Student: The target is a BrnT family toxin from Pseudomonadota: MLIEFDPAKDAINRDKHKLSLMLASDFEWDTAQIEEDRSEYYDEQRFKATGYIGQRLYVLIFCMRGDTPRAISLRRAEKYEERRYAKA

The starting design is a 73-residue minibinder: HEEEDRQMRAFAAGLSEDELKELRANLNRRLQANQYLLRRAGGGEFAAISERNISALQRQITIVDAAIVRVRQ

Backbone model:
């Protein structure tokens, strides 16, 4: 699936989480659990997807640009998020 | 669909009423998010993903609602 990202956001994500937003291109959307991200207010609505890249669970924050998702941040899921994903 | 639904029924059967209500709230937030995403996606692969998620979440909420009724009996 095509996914885009802002190079400035990629730089921030690499600094903060040691991951490139380029990895989001391998995100497994078919099994992802998506909810609205209400942690901060922005002009554009954001979504939180919990899903796999390879064998590991990640949390992807994204917004929609037309019909294309734009990755904003990507990090590995924490233990409690893994448990929540497995329960649902 | 049948295997997924069977798994959800089995999972829900092991939950308390409070846990079922929390699960229902989680499913509903995900349903709303996917409904919004579908409206934003004009078509294509991402819209198809959102449509499948909406259908599955609606079935799961129905299953959880039935489990809540059963626990209250």
């Amino acid at each position: 699936m095509l996914i885009e990202f802002d190079p400035a956001k990629d730089a921030i994500n690499r600094d903060k989480h040691k991951l490139s937003l380029m990895l989001a291109s391998d995100f497994e959307w078919d099994t992802a659990q998506i909810e609205e991200d209400r942690s901060e207010y922005y002009d554009e609505q954001r979504f939180k997807a919990t899903g796999y890249i390879g064998q590991r669970l990640y949390v992807l924050i994204f917004c929609m640009r037309g019909d294309t998702p734009r990755a904003i941040s990507l990090r590995r899921a924490e233990k409690y998020e893994e448990r929540r994903y497995a329960k649902a | 669909h049948e295997e997924e639904d069977r798994q959800m029924r089995a999972f829900a059967a092991g939950l308390s009423e409070d846990e079922l209500k929390e699960l229902r709230a989680n499913l509903n937030r995900r349903l709303q998010a996917n409904q919004y995403l579908l409206r934003r996606a004009g078509g294509g692969e991402f819209a198809a993903i959102s449509e499948r998620n909406i259908s599955a979440l609606q079935r799961q909420i129905t299953i959880v609602d039935a489990a809540i009724v059963r626990v209250r009996q």

Where do they meet?

Tutor: Mostly along the binder's second and third helices. Binder A33, Y36, L37, F46 and I49 cover a largely hydrophobic patch that includes target M1, W29, I34, F47, F62 and M64. Binder R29 and R52 form salt bridges with target E35 and D30, respectively. All structures and effects here come from comparing computed models, not from measurements.

Student: Does the variant with R30K, R40P and R52L outperform the starting baseline?

Tutor: No, it is predicted to underperform badly. Originally, R30 and R40 rest against target Q33 and M64, while R52 pairs with target D30. Now the binder cannot be placed reliably. Proline may disrupt helix 2 and leucine cannot form a salt bridge, but the effects cannot be separated.

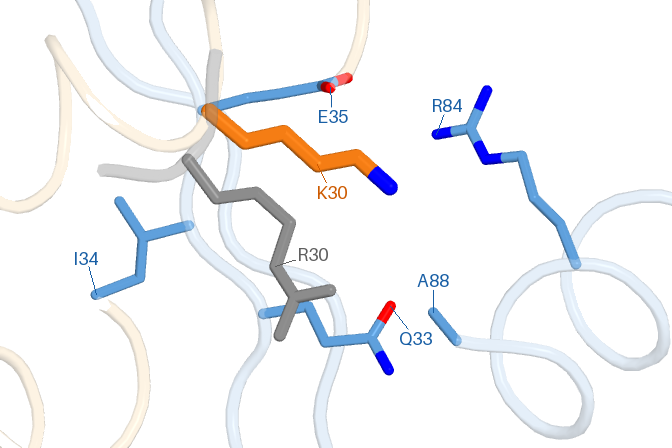
R30K near target Q33, I34 and E35, with the old side chain gray, the new one orange and target residues blue. The close-ups each come from a single predicted structure, whose polar contacts are dashed; some don't hold up in repeat predictions, and the text doesn't count them.

Student: Is R30A alone an improvement?

Tutor: No, it is a large predicted step backward. Arginine lies against target Q33, whereas alanine leaves the binder's position uncertain. A methyl group may be too short to keep that contact.

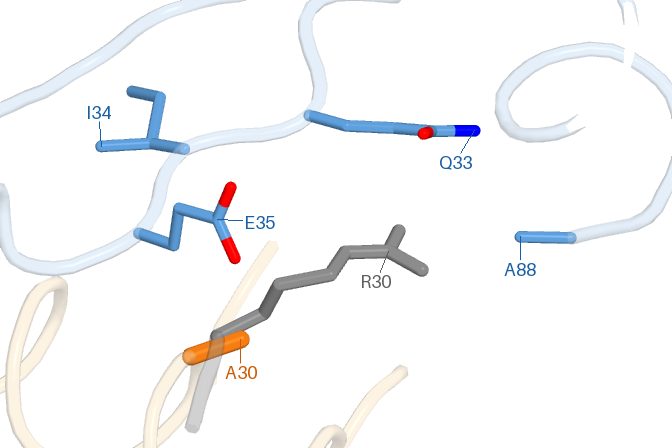
R30A beside target Q33, I34 and E35.

Student: Does R30I weaken the interaction?

Tutor: Yes, the modelled interaction weakens sharply, and no dependable arrangement emerges. Isoleucine is nonpolar and branches near the backbone, perhaps making it a poor substitute for arginine against polar target Q33.

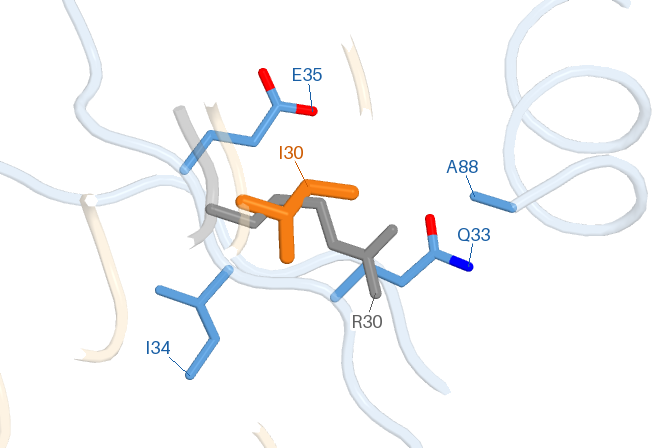
R30I with target Q33, I34 and E35.

Student: What's the effect of R52Y?

Tutor: Negative, as predicted here. Uncharged tyrosine cannot reproduce the salt bridge from helix 3 to target D30. That loss is a plausible cause, though the new complex is too uncertain to interpret.

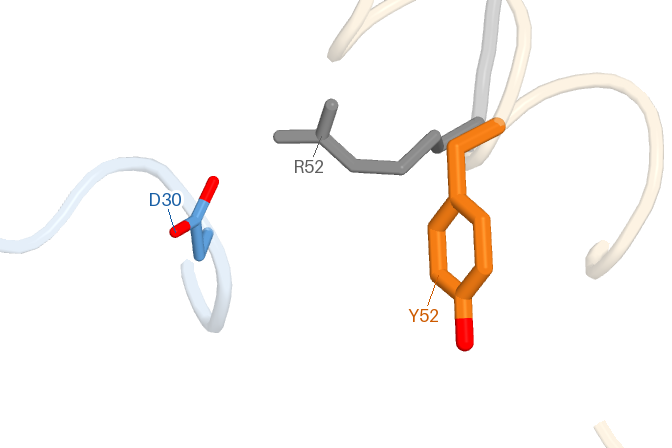
R52Y near target D30, with the variant laid onto the earlier design's pose.

Student: Should R30Q be considered a downgrade?

Tutor: No, it is a predicted upgrade and becomes the baseline. Glutamine sits against target Q33 as arginine does. Its neutral, flexible, polar side chain may suit that spot, but the shared contact does not explain the gain.

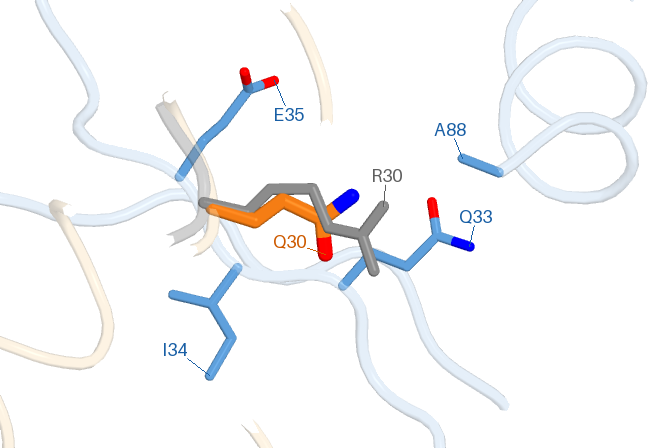
R30Q alongside target Q33, I34 and E35.

Student: Is N26D a neutral change?

Tutor: Yes, neutral in the prediction, so the baseline keeps N26. This helix 2 asparagine only grazes target R84 and A88. Aspartate puts a negative charge near target E35, apparently at little net cost.

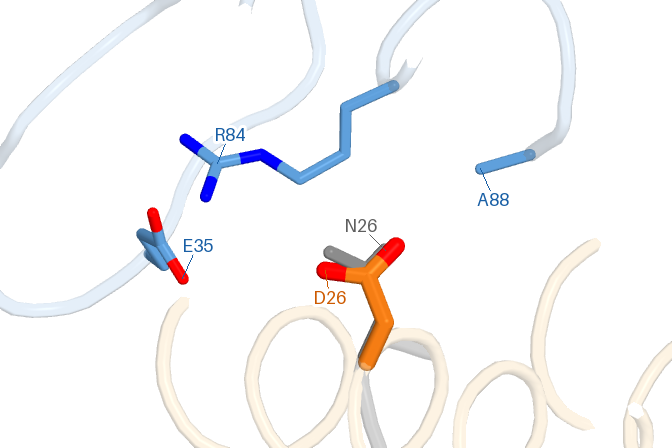
N26D among target E35, R84 and A88.

Student: Is it correct to say that E45Q outperforms the baseline?

Tutor: No, predicted binding is on par, and E45 stays. Both side chains lean on target M1 from helix 3, suggesting that this contact does not need the charge.

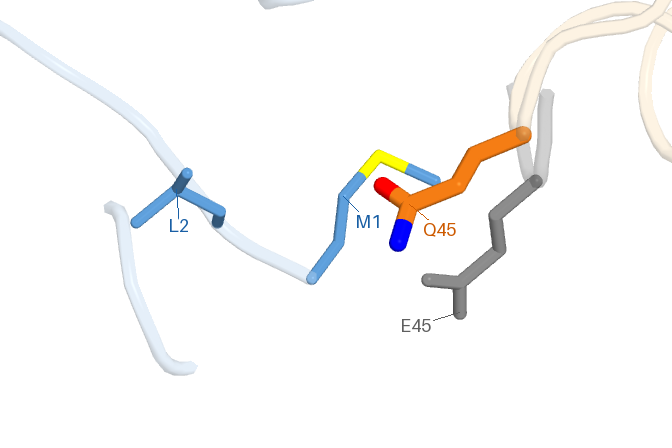
E45Q next to target M1 and L2.

Student: Is the variant with N26Q, R29E and E45V an improvement?

Tutor: No, it is a computed step backward. Q26 makes fuller contact with target R84, and V45 still meets target M1. At binder position 29, the salt bridge to target E35 gives way to neighbouring negative charges, although E29 gains a bridge to target R84. Repulsion may outweigh that new pairing, but no variant isolates it.

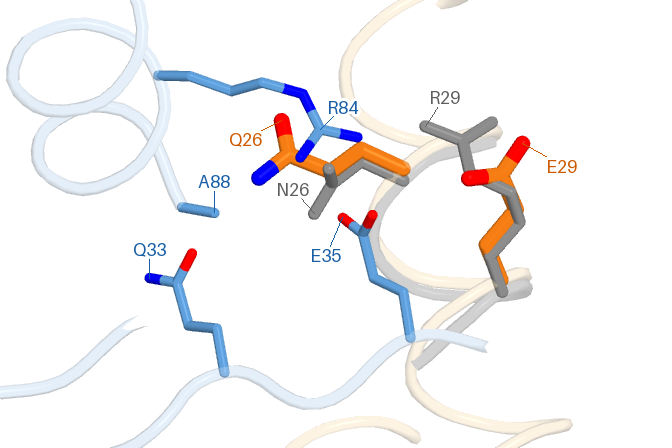
R29E and N26Q near target E35 and R84.

Student: Does N53H weaken the interaction?

Tutor: No, the modelled interaction tightens, and H53 joins Q30 in the baseline. From helix 3, asparagine only brushes target D30 and A32. Histidine settles against D30 and hydrogen-bonds to the backbone of target W29. Its ring probably supplies both contact surface and a well-placed polar nitrogen for this loop.

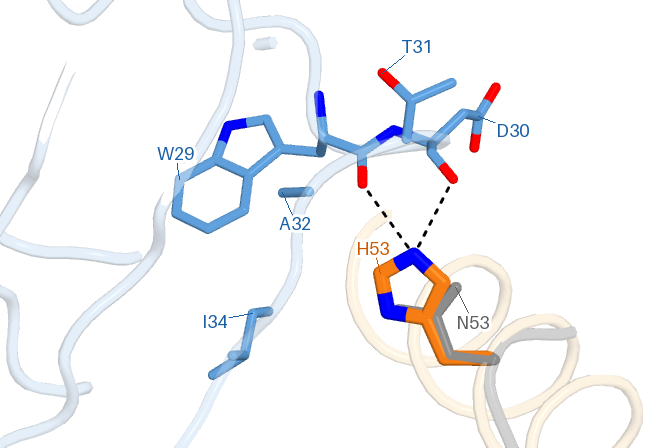
N53H beside target W29, D30 and A32.

Student: What does Q32E do to binding?

Tutor: Neutral is the prediction, so the baseline stands. Neither side chain at this helix 2 position keeps a lasting contact with the target, which may be why the added charge matters little.

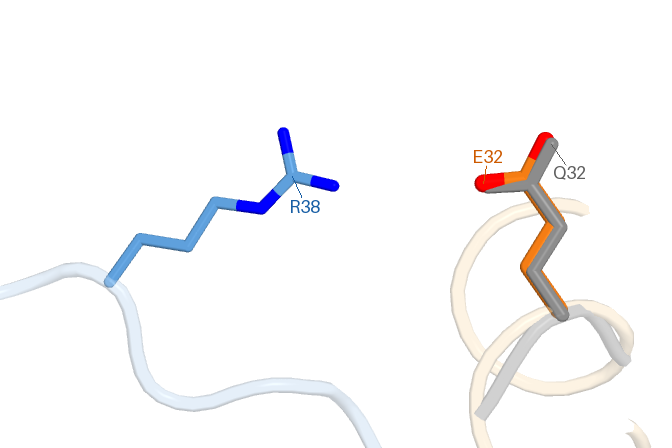
Q32E shown with target R38.

Student: Would H53M count as a downgrade?

Tutor: Yes, a predicted downgrade. Methionine loses the hydrogen bond to the target's W29 backbone and only skims W29, D30 and A32. Elsewhere, binder N26 gains a hydrogen bond to target E35, evidently without compensating. Since asparagine also trails histidine, position 53 seems to need shape and polarity together.

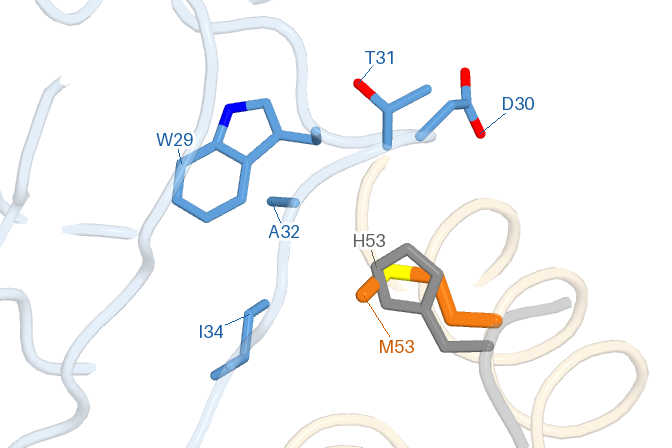
H53M near target W29, D30 and A32.

Student: Is the combination of N26D, Q30L and Q32E neutral?

Tutor: No, it is predicted to be detrimental. D26 now forms a salt bridge with target R84, L30 extends its position's contact from target Q33 to I34 and E35, and E32 just reaches target R38. Meanwhile, binder F11 in helix 1 loses contact with target K87. N26D and Q32E are each neutral alone, which casts suspicion on leucine without isolating it.

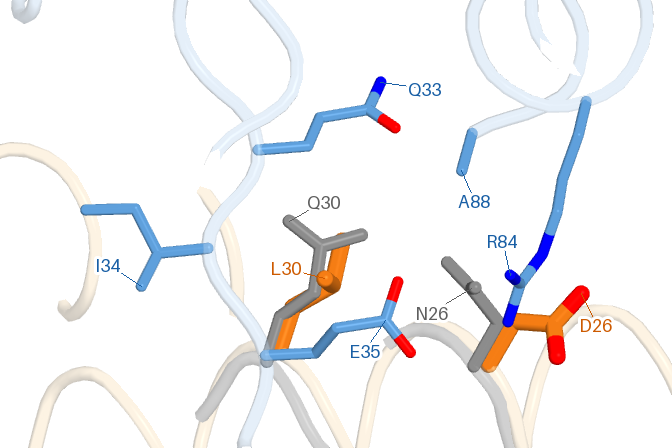
Q30L and N26D with target Q33, I34, E35 and R84.

Student: Does the variant with Q32E, R40K and S50L outperform the baseline?

Tutor: It does in the prediction, and all three changes carry forward. In helix 2, R40 by now only skirts target M64, G66 and D67, whereas K40 rests against M64. In helix 3, S50 has no stable partner, while L50 lightly touches target I34. E32 makes no lasting contact, and binder I49 loses target M1. Better nonpolar contact from lysine's carbon chain or leucine may help, but neither can take sole credit.

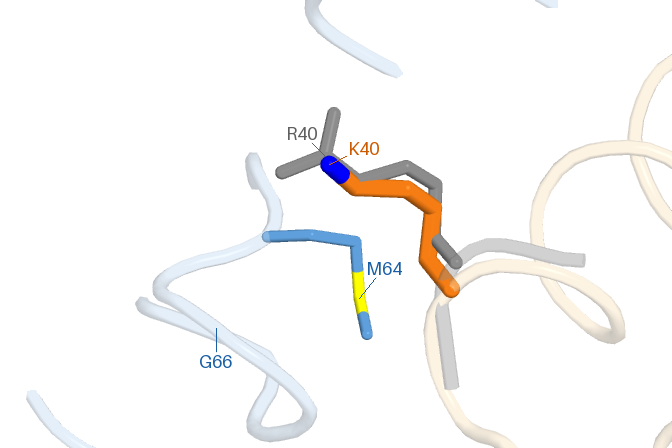
R40K beside target M64 and G66.

Student: Is going back to arginine with Q30R an improvement?

Tutor: No, computed binding is on par, so Q30 stays. Both residues lie against target Q33. Glutamine's earlier advantage thus seems to depend on the rest of the binder, in a way the contacts do not reveal.

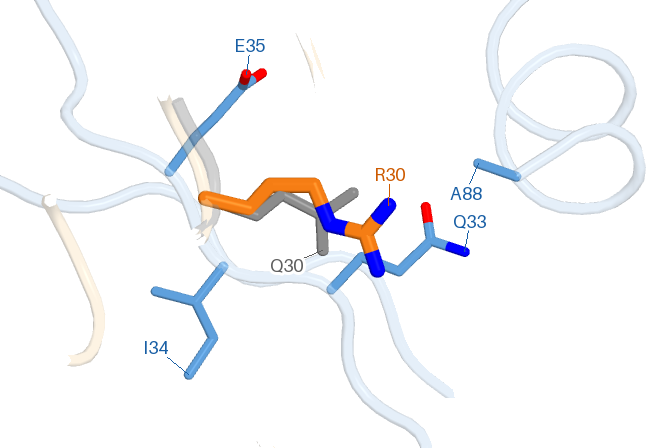
Q30R near target Q33, I34 and E35.

Student: Does Q30H weaken the interaction?

Tutor: Yes, it is expected to. Histidine keeps the contact with target Q33, so no lost partner explains the drop. Its rigid ring may adapt less well than glutamine or arginine.

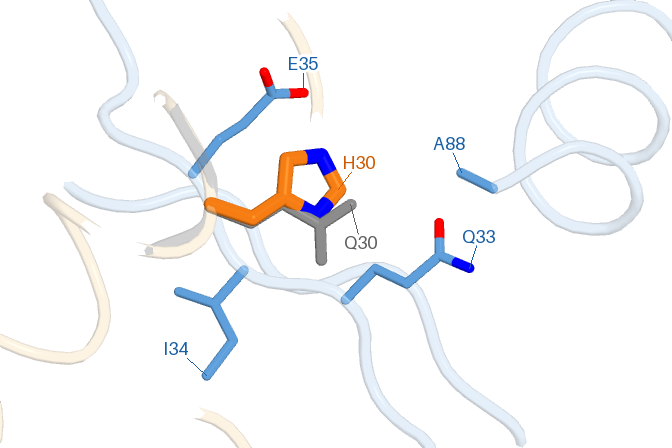
Q30H alongside target Q33, I34 and E35.

Student: And the effect of A33L?

Tutor: Negative, and strongly so in the prediction. Alanine nestles against target I34, E35 and F47. Leucine also reaches target E36, while binder A41 and I49 pick up target D67 and M1. However, binder R29 loses its bridge to target E35, and binder Q30 and L37 lose target Q33 and F62. The extra bulk probably pushes helix 2 out of place.

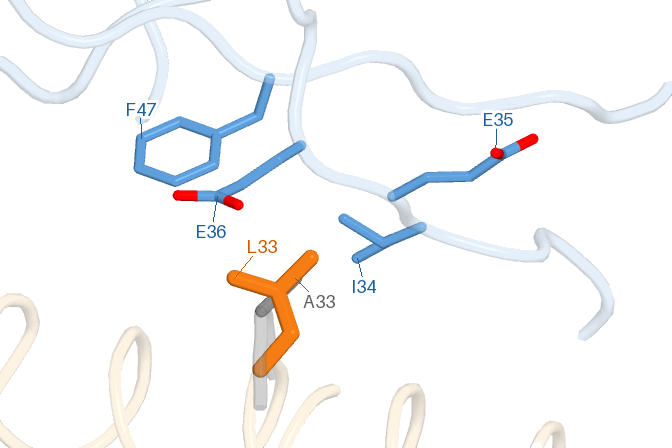
A33L among target I34, E35, E36 and F47.

Student: Which design is best overall?

Tutor: The one carrying Q30, E32, K40, L50 and H53, predicted to bind far better than the start, with a confidently modelled interface: HEEEDRQMRAFAAGLSEDELKELRANLNRQLEANQYLLRKAGGGEFAAILERHISALQRQITIVDAAIVRVRQ

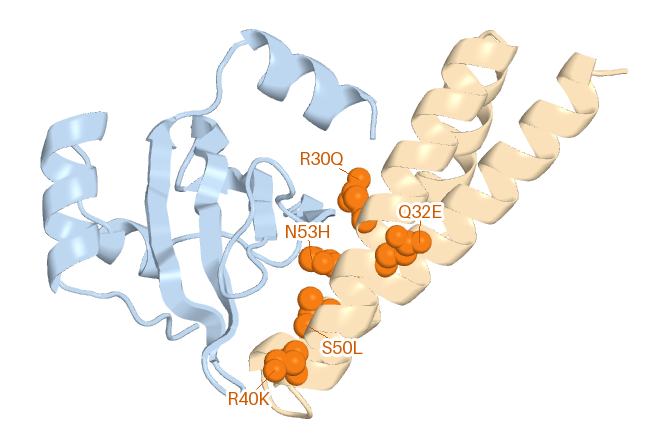
The final complex, with the target pale blue, the binder pale orange and side chains that differ from the start as orange spheres.

Student: What does this target want from a binder?

Tutor: The predictions favor a hydrophobic centre with well-matched polar edges. Binder L37 and F46 cover the patch around target F62 and M64, I49 meets target W29, and Y36 lies on target F47 while hydrogen-bonding to Q45, though no variant changes these four. Position 33 appears to need a small side chain such as alanine.

Around that centre, they favor positive R29 and R52 facing target E35 and D30, and H53, which in the final model hydrogen-bonds to the backbone of target W29 and D30. Binder position 30 does best with glutamine, matched by arginine in the final background. K40 and L50 are supported only as a set with E32, while positions 26, 32 and 45 each tolerate a swap between amide and acid.

The models argue against alanine, isoleucine or histidine at 30, bulk at 33, tyrosine at 52 and methionine at 53. Charge reversal at 29 and proline in helix 2 are also suspect, although both appear only alongside other changes. Added contacts are no guarantee of better predicted binding when existing ones are lost.